# Fitting a nanobody to a helical patch on a HAD family hydrolase

How do you grip a surface where small hydrophobic patches sit among charged side chains? That was the problem posed by this mostly helical site on a HAD family hydrolase from Solirubrobacter. Covering its leucine, alanine and proline risked stripping water from nearby glutamates, which is costly without replacement hydrogen bonds.

Target sequence: MQRSDERWITFDCYGTLLDWQTAFRRILEPVADGRIEDLVHAFHAVEPEVQRDAPTASYKAILLEGVARASQRIGLDLAPADQERIVTEWGTIEAFPDTPGALGALRDAGWKLGILTNCDNDLFESTRAALGVEIDCVVTAEEIHSYKPALGHFEVFEARTGVDRANWVHAAVAWWHDMVPARDLGLRRVWVDREHSGHDASIVTAHIHDMASLPATVASL

Starting nanobody (VHH): QVQLQESGGGLVQAGGSLRLSCAASGRTSSIKSMGWFRQAPGKEREFVAAIRLKSGSTYDADSVKGRFAISRDNAKNTVYLQMNSLKPEDTAVYYCAASNFLAGLSREEFYQYWGQGTQVTVSS

Predicted starting complex, target first:
């Protein structure tokens, strides 16, 4: 198949473009018995364990099981209906304030926009409008039956769009799920390090801390 | 690697009671929850009740709340469904199911192991 000369920038979604952690706190705080921060910390500890225990599970299953294990670990015994809130209210997740403007600027500069996300189709669609612009290609974990950092999202995106890797930039917050596989594929990669997480930035193409800087950054690549 | 065996089904008059049992055997150490589903003739299979084995927390479908009670005996790897005040609309094949997950108790896609089912018939 002929490769396109179109320029593509692909993103992770949740944590990069959409502020899922603020939503997680808001959604579960009413049922966390004053311990929402303990629940958040426990969830971050157990989510990777759930993924290892059930690598083919849907993202909804990972979210629900993660909340269930996290709540049990901290001594909450959340009712099933309370645990379901993370899925049923997923659509209330909002973009980071800098996301819509940055995506708009990239589109105006001629970039095609893609999303490579470890999420289910319906969950992604429930939050798509929050991005504020049209996304030209989306690859979800549910669609391909695989999770980053496995290479499937990138390989499917490449095959579907015909993008030349020289015209392809990947931008994300996540080090292990996004920067590492992008490096392994030789892609230009922008680390949108919102959390200042301390990894060796010498191996990324550019190191920034918000989406607002991204349009200028990719113009200089 | 996990086998589930239901028992206790049968014919009962409306207003009566039955107690279903489901014994789990095999590699049961990974099972975190068990539940009951039912399928009436011509209908989709629907959730009835579930229990988290370690905590004993339970969840019941609205259609059976107050009439059915799920319980467990962890020493026997067995769950029970006590069905009281039975109605003709409770007539169905009842399936025991087990899951490696704590969550998703009403979602049949979260259950990895299924029994063969036991018939419950409630006569009017």
């Amino acid at each position: 198949m002929q490769r396109s000369d179109e320029r593509w920038i692909t993103f992770d979604c949740y944590g990069t473009l959409l502020d899922w952690q603020t939503a997680f706190r808001r959604i579960l705080e009413p049922v966390a018995d004053g311990r929402i921060e303990d629940l958040v910390h426990a969830f971050h500890a157990v989510e990777p364990e759930v993924q290892r225990d059930a690598p083919t599970a849907s993202y909804k299953a990972i979210l629900l099981e993660g909340v269930a294990r996290a709540s049990q670990r901290i001594g909450l015994d959340l009712a099933p209906a309370d645990q379901e809130r993370i899925v049923t209210e997923w659509g209330t997740i909002e973009a980071f304030p800098d996301t819509p403007g940055a995506l708009g600027a990239l589109r105006d500069a001629g970039w095609k926009l893609g999303i490579l996300t470890n999420c289910d189709n319906d969950l992604f669609e429930s939050t798509r409008a929050a991005l504020g612009v049209e996304i030209d290609c989306v690859v979800t974990a549910e669609e391909i039956h695989s999770y980053k950092p496995a290479l499937g999202h990138f390989e499917v995106f490449e095959a579907r769009t015909g993008v030349d890797r020289a015209n392809w930039v990947h931008a994300a917050v996540a080090w292990w799920h996004d920067m590492v596989p992008a490096r392994d594929l030789g892609l230009r990669r922008v680390w949108v390090d919102r959390e200042h997480s301390g990894h060796d930035a010498s191996i990324v193409t550019a190191h920034i801390h918000d989406m607002a800087s991204l349009p200028a950054t990719v113009a200089s690549l | 690697q996990v086998q589930l065996q239901e028992s206790g089904g049968g014919l009962v008059q409306a207003g009566g009671s039955l107690r279903l049992s489901c014994a789990a055997s095999g590699r049961t150490s990974s099972i975190k929850s068990m539940g009951w589903f039912r399928q009436a003739p011509g209908k989709e299979r629907e959730f009835v009740a579930a229990i988290r084995l370690k905590s004993g927390s339970t969840y019941d479908a609205d259609s059976v709340k107050g009439r059915f009670a799920i319980s467990r005996d962890n020493a026997k790897n067995t769950v029970y469904l006590q069905m009281n005040s039975l109605k003709p609309e409770d007539t169905a094949v009842y399936y025991c199911a087990a899951s490696n997950f704590l969550a998703g108790l009403s979602r049949e896609e979260f259950y990895q192991y299924w029994g063969q089912g036991t018939q419950v018939t409630v006569s009017s």

All structures and outcomes here were computed, and none was checked by experiment.

In the starting model, the binder's CDR3 covered the area around target L64 and E65 and formed a salt bridge to E84, while CDR2 met target D77, L78, P80 and Q83. Mutations always refer to the binder, numbered sequentially along its chain rather than by an antibody scheme.

## 1. S57T+S106A

S57 in CDR2 hydrogen-bonded to target D77, while S106 in CDR3 had no steady partner. If I had to sum up the prediction for S57T+S106A in a word, it'd be "better", and both mutations were kept. T57 rested against target P80, A106 stayed out of contact, and binder R52 lost its salt bridge to target D77. Threonine's extra methyl may have suited the proline ring, though neither mutation was tested alone.

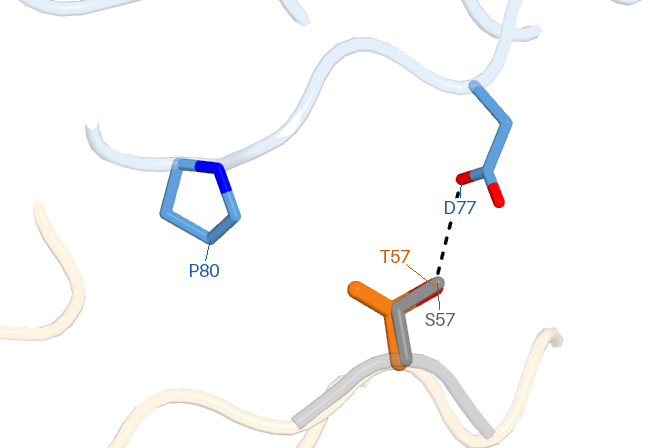
S57T near target D77 and P80, with the old side chain gray, the new one orange and target residues blue. These views use one predicted model apiece and draw its polar contacts as dashes; some don't hold up in repeat predictions, and the text doesn't count them.

## 2. K32Y+Q112D

K32 in CDR1 grazed target E65 and R69, and Q112 in CDR3 made no steady contact. The model suggested that K32Y+Q112D hindered recognition of the target, so it was dropped. Neither new residue engaged. Binder T57 left target P80, although contacts appeared elsewhere, including the earlier salt bridge. A more negative binder may have suited this glutamate-bearing site less well.

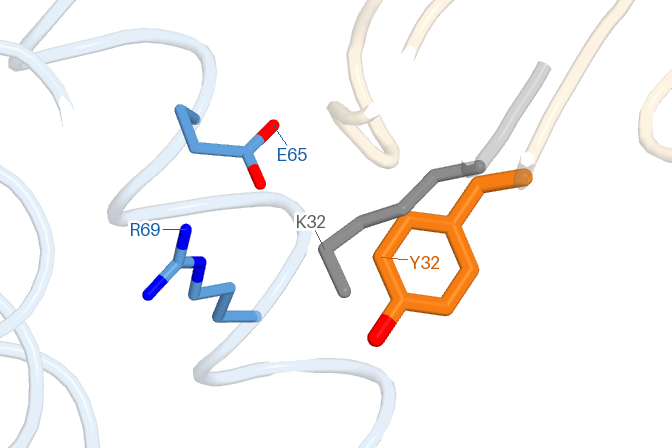
K32Y beside target E65 and R69.

## 3. N100D+A103I

In CDR3, N100 brushed target E65 and R69, while A103 sat against target L64 and hydrogen-bonded to E65 through its backbone. Predicted affinity went sharply down, and the pair was discarded. No reliable binding pose emerged. Isoleucine may have crowded a tight spot, or aspartate may have repelled target E65.

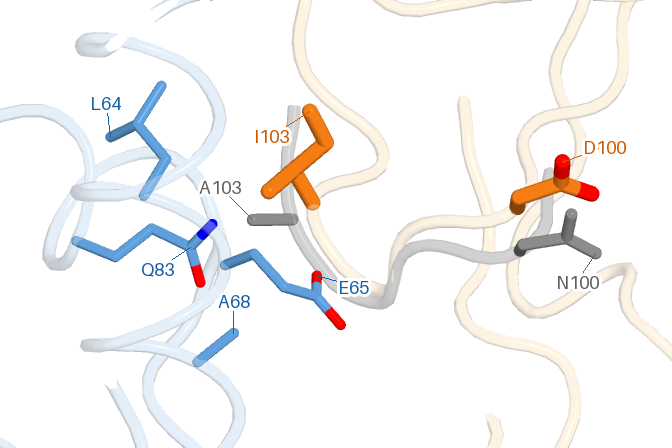
N100D+A103I with target L64, E65, A68 and Q83.

## 4. R52K+R107T

R52 in CDR2 hydrogen-bonded to target Q83, and R107 in CDR3 lay against target L64 while pairing with E84. So here's the deal with this variant: it was predicted to bind far worse, and was dropped. K52 only skimmed target D77 and Q83, T107 had no steady partner, and binder T57 and L105 both left target P80. Losing the salt bridge and the proline coverage plausibly contributed.

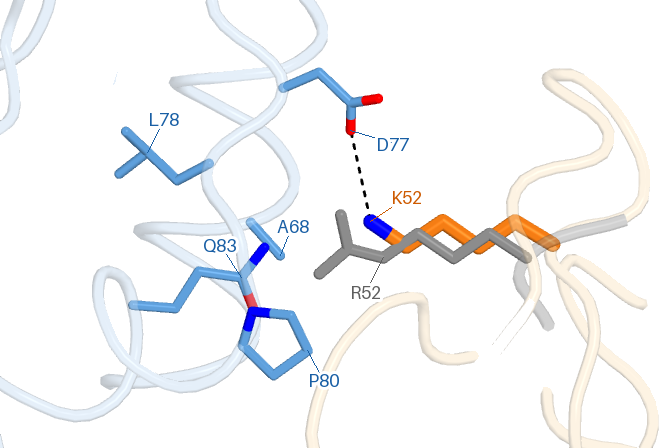
R52K among target D77, L78, P80 and Q83.

## 5. R52K+Y59F

Here the Q83 partner R52 changed along with Y59, a CDR2 residue leaning on target P80. Applied to the running best, the pair strongly disfavored predicted binding and was rejected. F59 kept its contact, but K52 engaged only faintly, and T57 and L105 again left target P80. That repetition cast suspicion on lysine without isolating it.

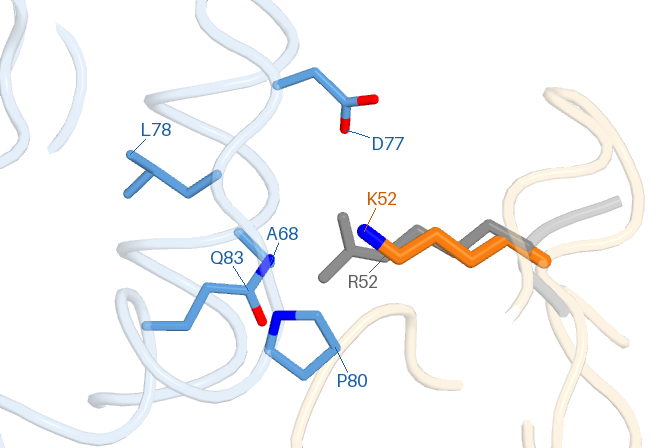
R52K with target A68, D77, L78, P80 and Q83.

## 6. T57S+N100V

T57, resting on target P80, reverted to serine, and N100, at the fringe of target E65 and R69, became valine. In a word, the prediction was "worse", so the running best stood. S57 had no steady contact, and V100 remained marginal. Losing threonine's methyl could explain it, as could placing a greasy group beside charged ones.

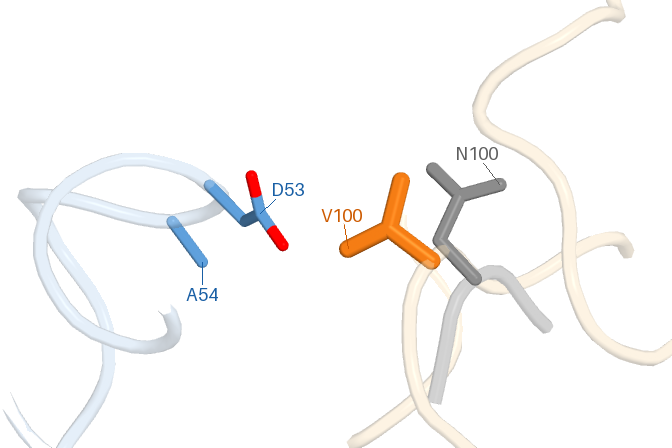
N100V near target D53 and A54.

## 7. F101I+G104W

In CDR3, F101 lay across target A54 and E65, and G104 just reached target E84. The model suggested that F101I+G104W severely hindered recognition, and neither mutation was kept. The nanobody could not be placed with confidence. Possibly the flat ring was missed, or the loop needed glycine's small size and flexibility.

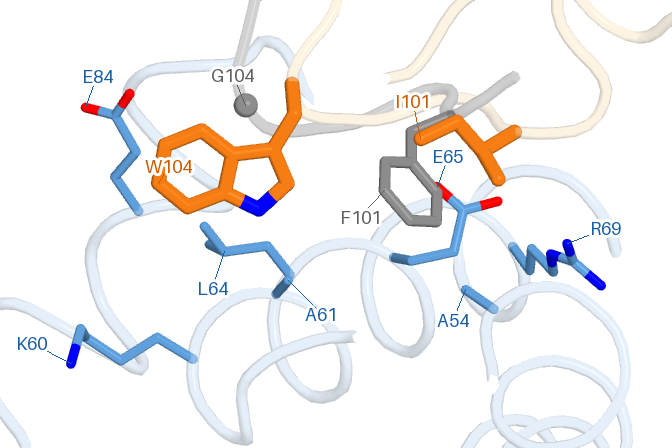
F101I+G104W with target A54, A61, L64, E65 and E84.

## 8. F101K+L105Y

F101 covered target A54 and E65, while L105 in CDR3 touched target P80. Expected affinity fell steeply, and the variant was set aside. With no trustworthy pose, I could only guess that lysine replaced the ring's broad surface poorly, or that tyrosine was too bulky beside the proline.

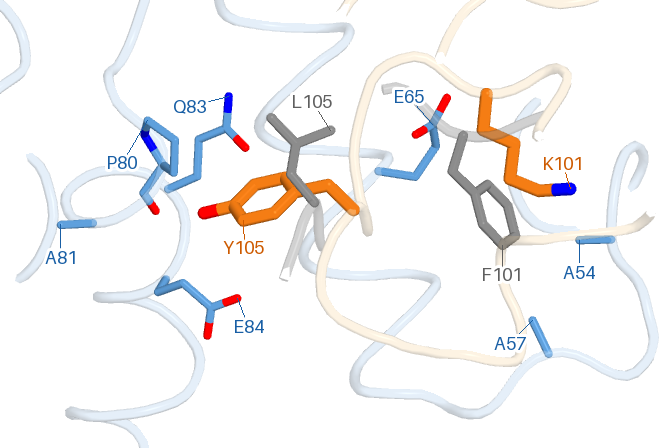
F101K+L105Y with target A54, E65, P80 and E84.

## 9. T57E+A103R

These mutations put charges where T57 met target P80 and A103 met target L64 and E65. Here's the deal: modelled binding was far worse, so neither stayed. No dependable pose formed. Arginine might look like a partner for target E65, but it probably needed more room than alanine's spot offered, and glutamate was an unlikely match for proline.

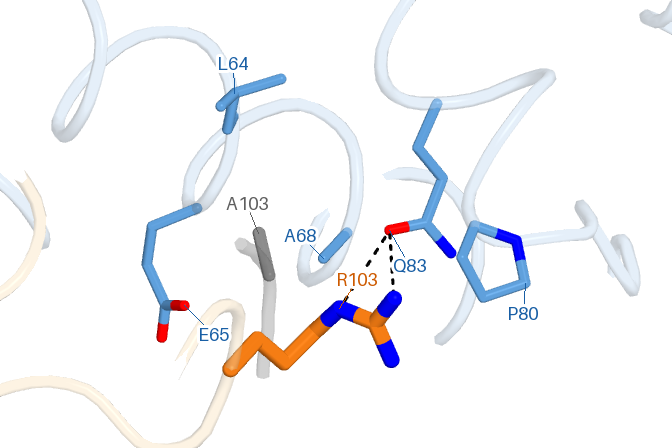
A103R among target L64, E65, A68, P80 and Q83.

## 10. N100Q+A103H

N100 lay at the edge of target E65 and R69, and A103 was tucked against target L64. Applied to the running best, N100Q+A103H heavily disfavored computed binding and was dropped. The pose was again uncertain. Another large residue at 103 strengthened the case for crowding, although glutamine could have contributed.

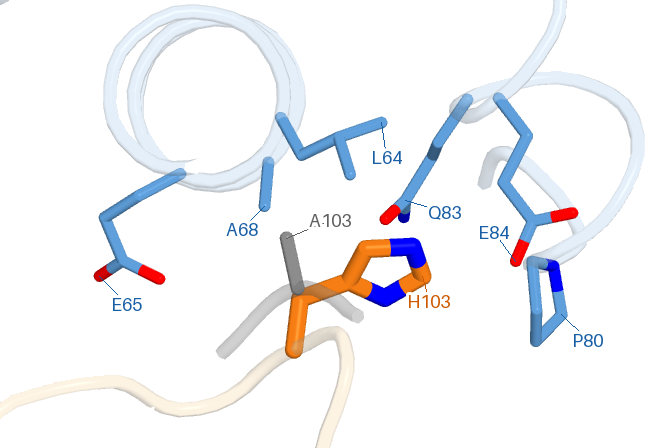
A103H with target L64, E65, A68 and Q83.

## 11. A103P+F110W

A103's backbone bonded to target E65, and F110 in CDR3 covered target A61 and L64. My short summary of the prediction would be "far worse", and the pair was discarded. The model found no convincing placement. Proline has no backbone NH to donate to a glutamate, and tryptophan may have overfilled phenylalanine's place.

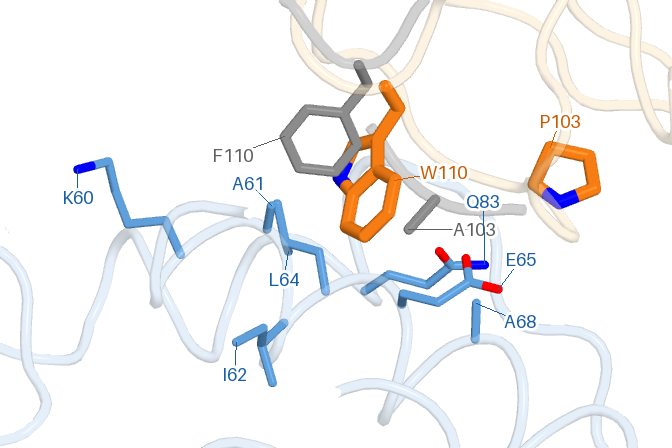
A103P+F110W with target K60, A61, L64 and E65.

## 12. R52Q+Y59M

R52 still hydrogen-bonded to target Q83, and Y59 still leaned on target P80. The model suggested that R52Q+Y59M enhanced recognition, and it became the running best. Q52 only grazed target Q72, M59 only grazed target P80, and binder L102 gained packing against target E65. CDR3 may have settled more closely, but these contacts did not clearly explain the gain.

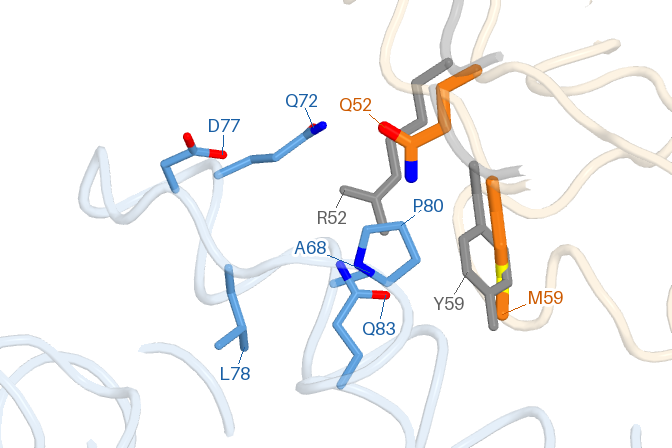
R52Q+Y59M near target Q72, D77, P80 and Q83.

## 13. L102K+R107L

L102 in CDR3 lay against target E65, A68 and R69, with a backbone hydrogen bond to E65. R107 touched target L64 and held the E84 salt bridge. Predicted affinity dropped a long way, leaving the running best unchanged. No reliable pose remained. Leucine could not pair with a carboxylate, and lysine may have been repelled by target R69.

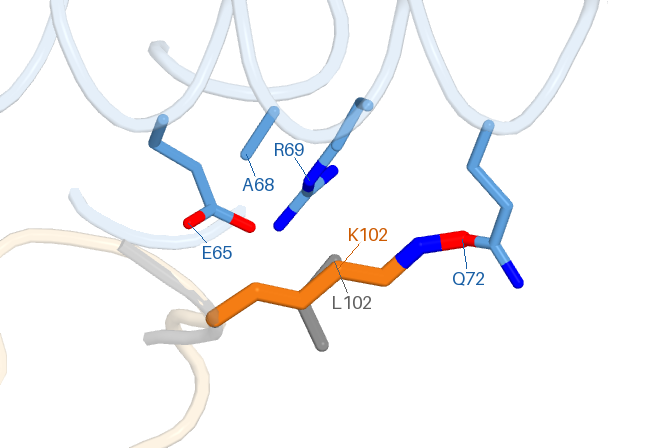
L102K facing target E65, A68, R69 and Q72.

## 14. Q52T+L102Q

Q52 lightly touched target Q72, while L102 lay along target E65, A68 and R69. So here's the deal with this one: it was predicted to bind better, and both mutations were carried forward. T52 had no steady contact. Q102 kept the backbone bond to target E65 and the contact with A68, and added a hydrogen bond to target Q72. Binder F110 also reached target K60. Glutamine plausibly suited this partly polar spot, offering methylenes for packing and an amide for bonding, though Q52T may have shared the credit.

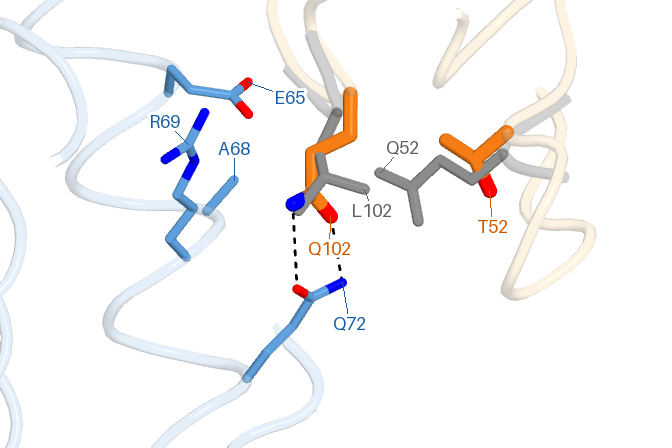
Q52T+L102Q with target E65, A68, R69 and Q72.

## 15. F101W+R107P

F101 now spanned target A54, A61 and E65, and R107 still engaged target L64 and E84. Applied to the running best, the pair strongly disfavored predicted binding and was rejected. The complex could not be modelled confidently. Proline removed the charge and may have distorted the loop, while tryptophan may have been too large.

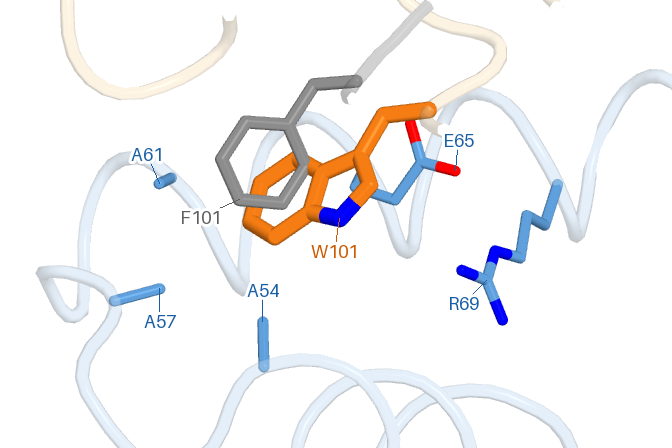
F101W beside target A54, A57, A61, E65 and R69.

## 16. T57V+L105Y

T57 and L105 both rested on target P80. Summed up briefly, the prediction was "much worse", and neither mutation was kept. No credible pose emerged. Because valine is close to threonine in shape, and L105Y had appeared in another poor variant, tyrosine was the likelier culprit.

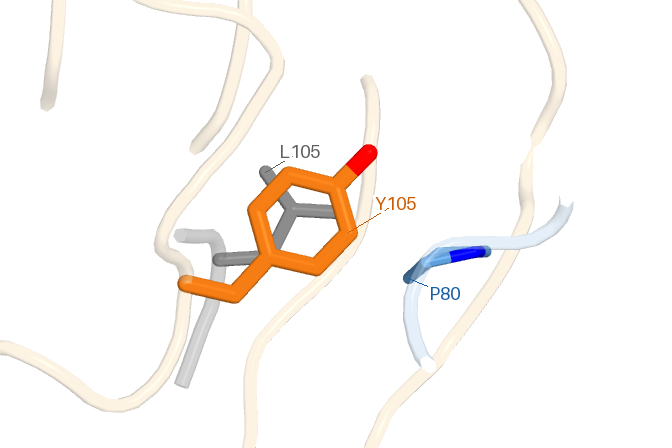
L105Y next to target P80.

## What this target wants from a binder

The overall best was variant 14, carrying R52T+S57T+Y59M+L102Q+S106A. It had a confidently modelled interface and was predicted to bind far better than the start.

Final sequence: QVQLQESGGGLVQAGGSLRLSCAASGRTSSIKSMGWFRQAPGKEREFVAAITLKSGTTMDADSVKGRFAISRDNAKNTVYLQMNSLKPEDTAVYYCAASNFQAGLAREEFYQYWGQGTQVTVSS

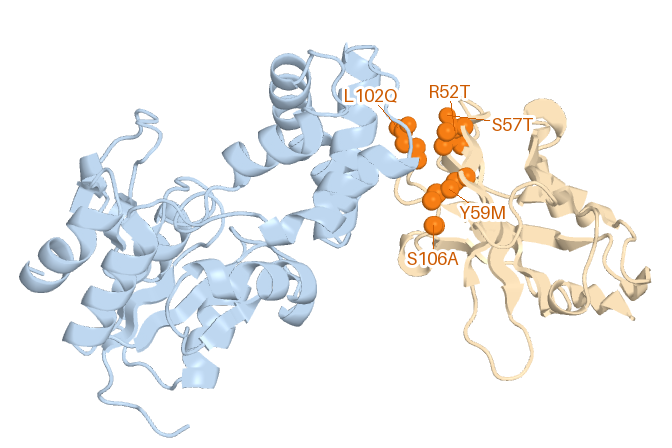
The final complex, with the target pale blue, the binder pale orange and side chains that differ from the start as orange spheres.

The predictions favored an interface carried by CDR3. Binder F101 covered target A54, A61 and E65, and F110 covered target K60, A61 and L64. Small A103 fitted against target L64 and, like Q102, offered its backbone to target E65. The neutral amide of Q102 reached target Q72, and positive R107 paired with target E84. Modestly sized L105 and, from CDR2, T57 covered target P80. Position 52 needed neither a charge nor a steady contact.

The predictions disfavored variants with bulk or proline at 103, replacements for F101 or R107, lysine at 52 or 102, tyrosine at 105, or tryptophan at 104 or 110. Binder K32 ended up near the like charge of target R69, yet the one variant that replaced it fared worse. Since every mutation came paired with another, these preferences remain inferences about individual positions.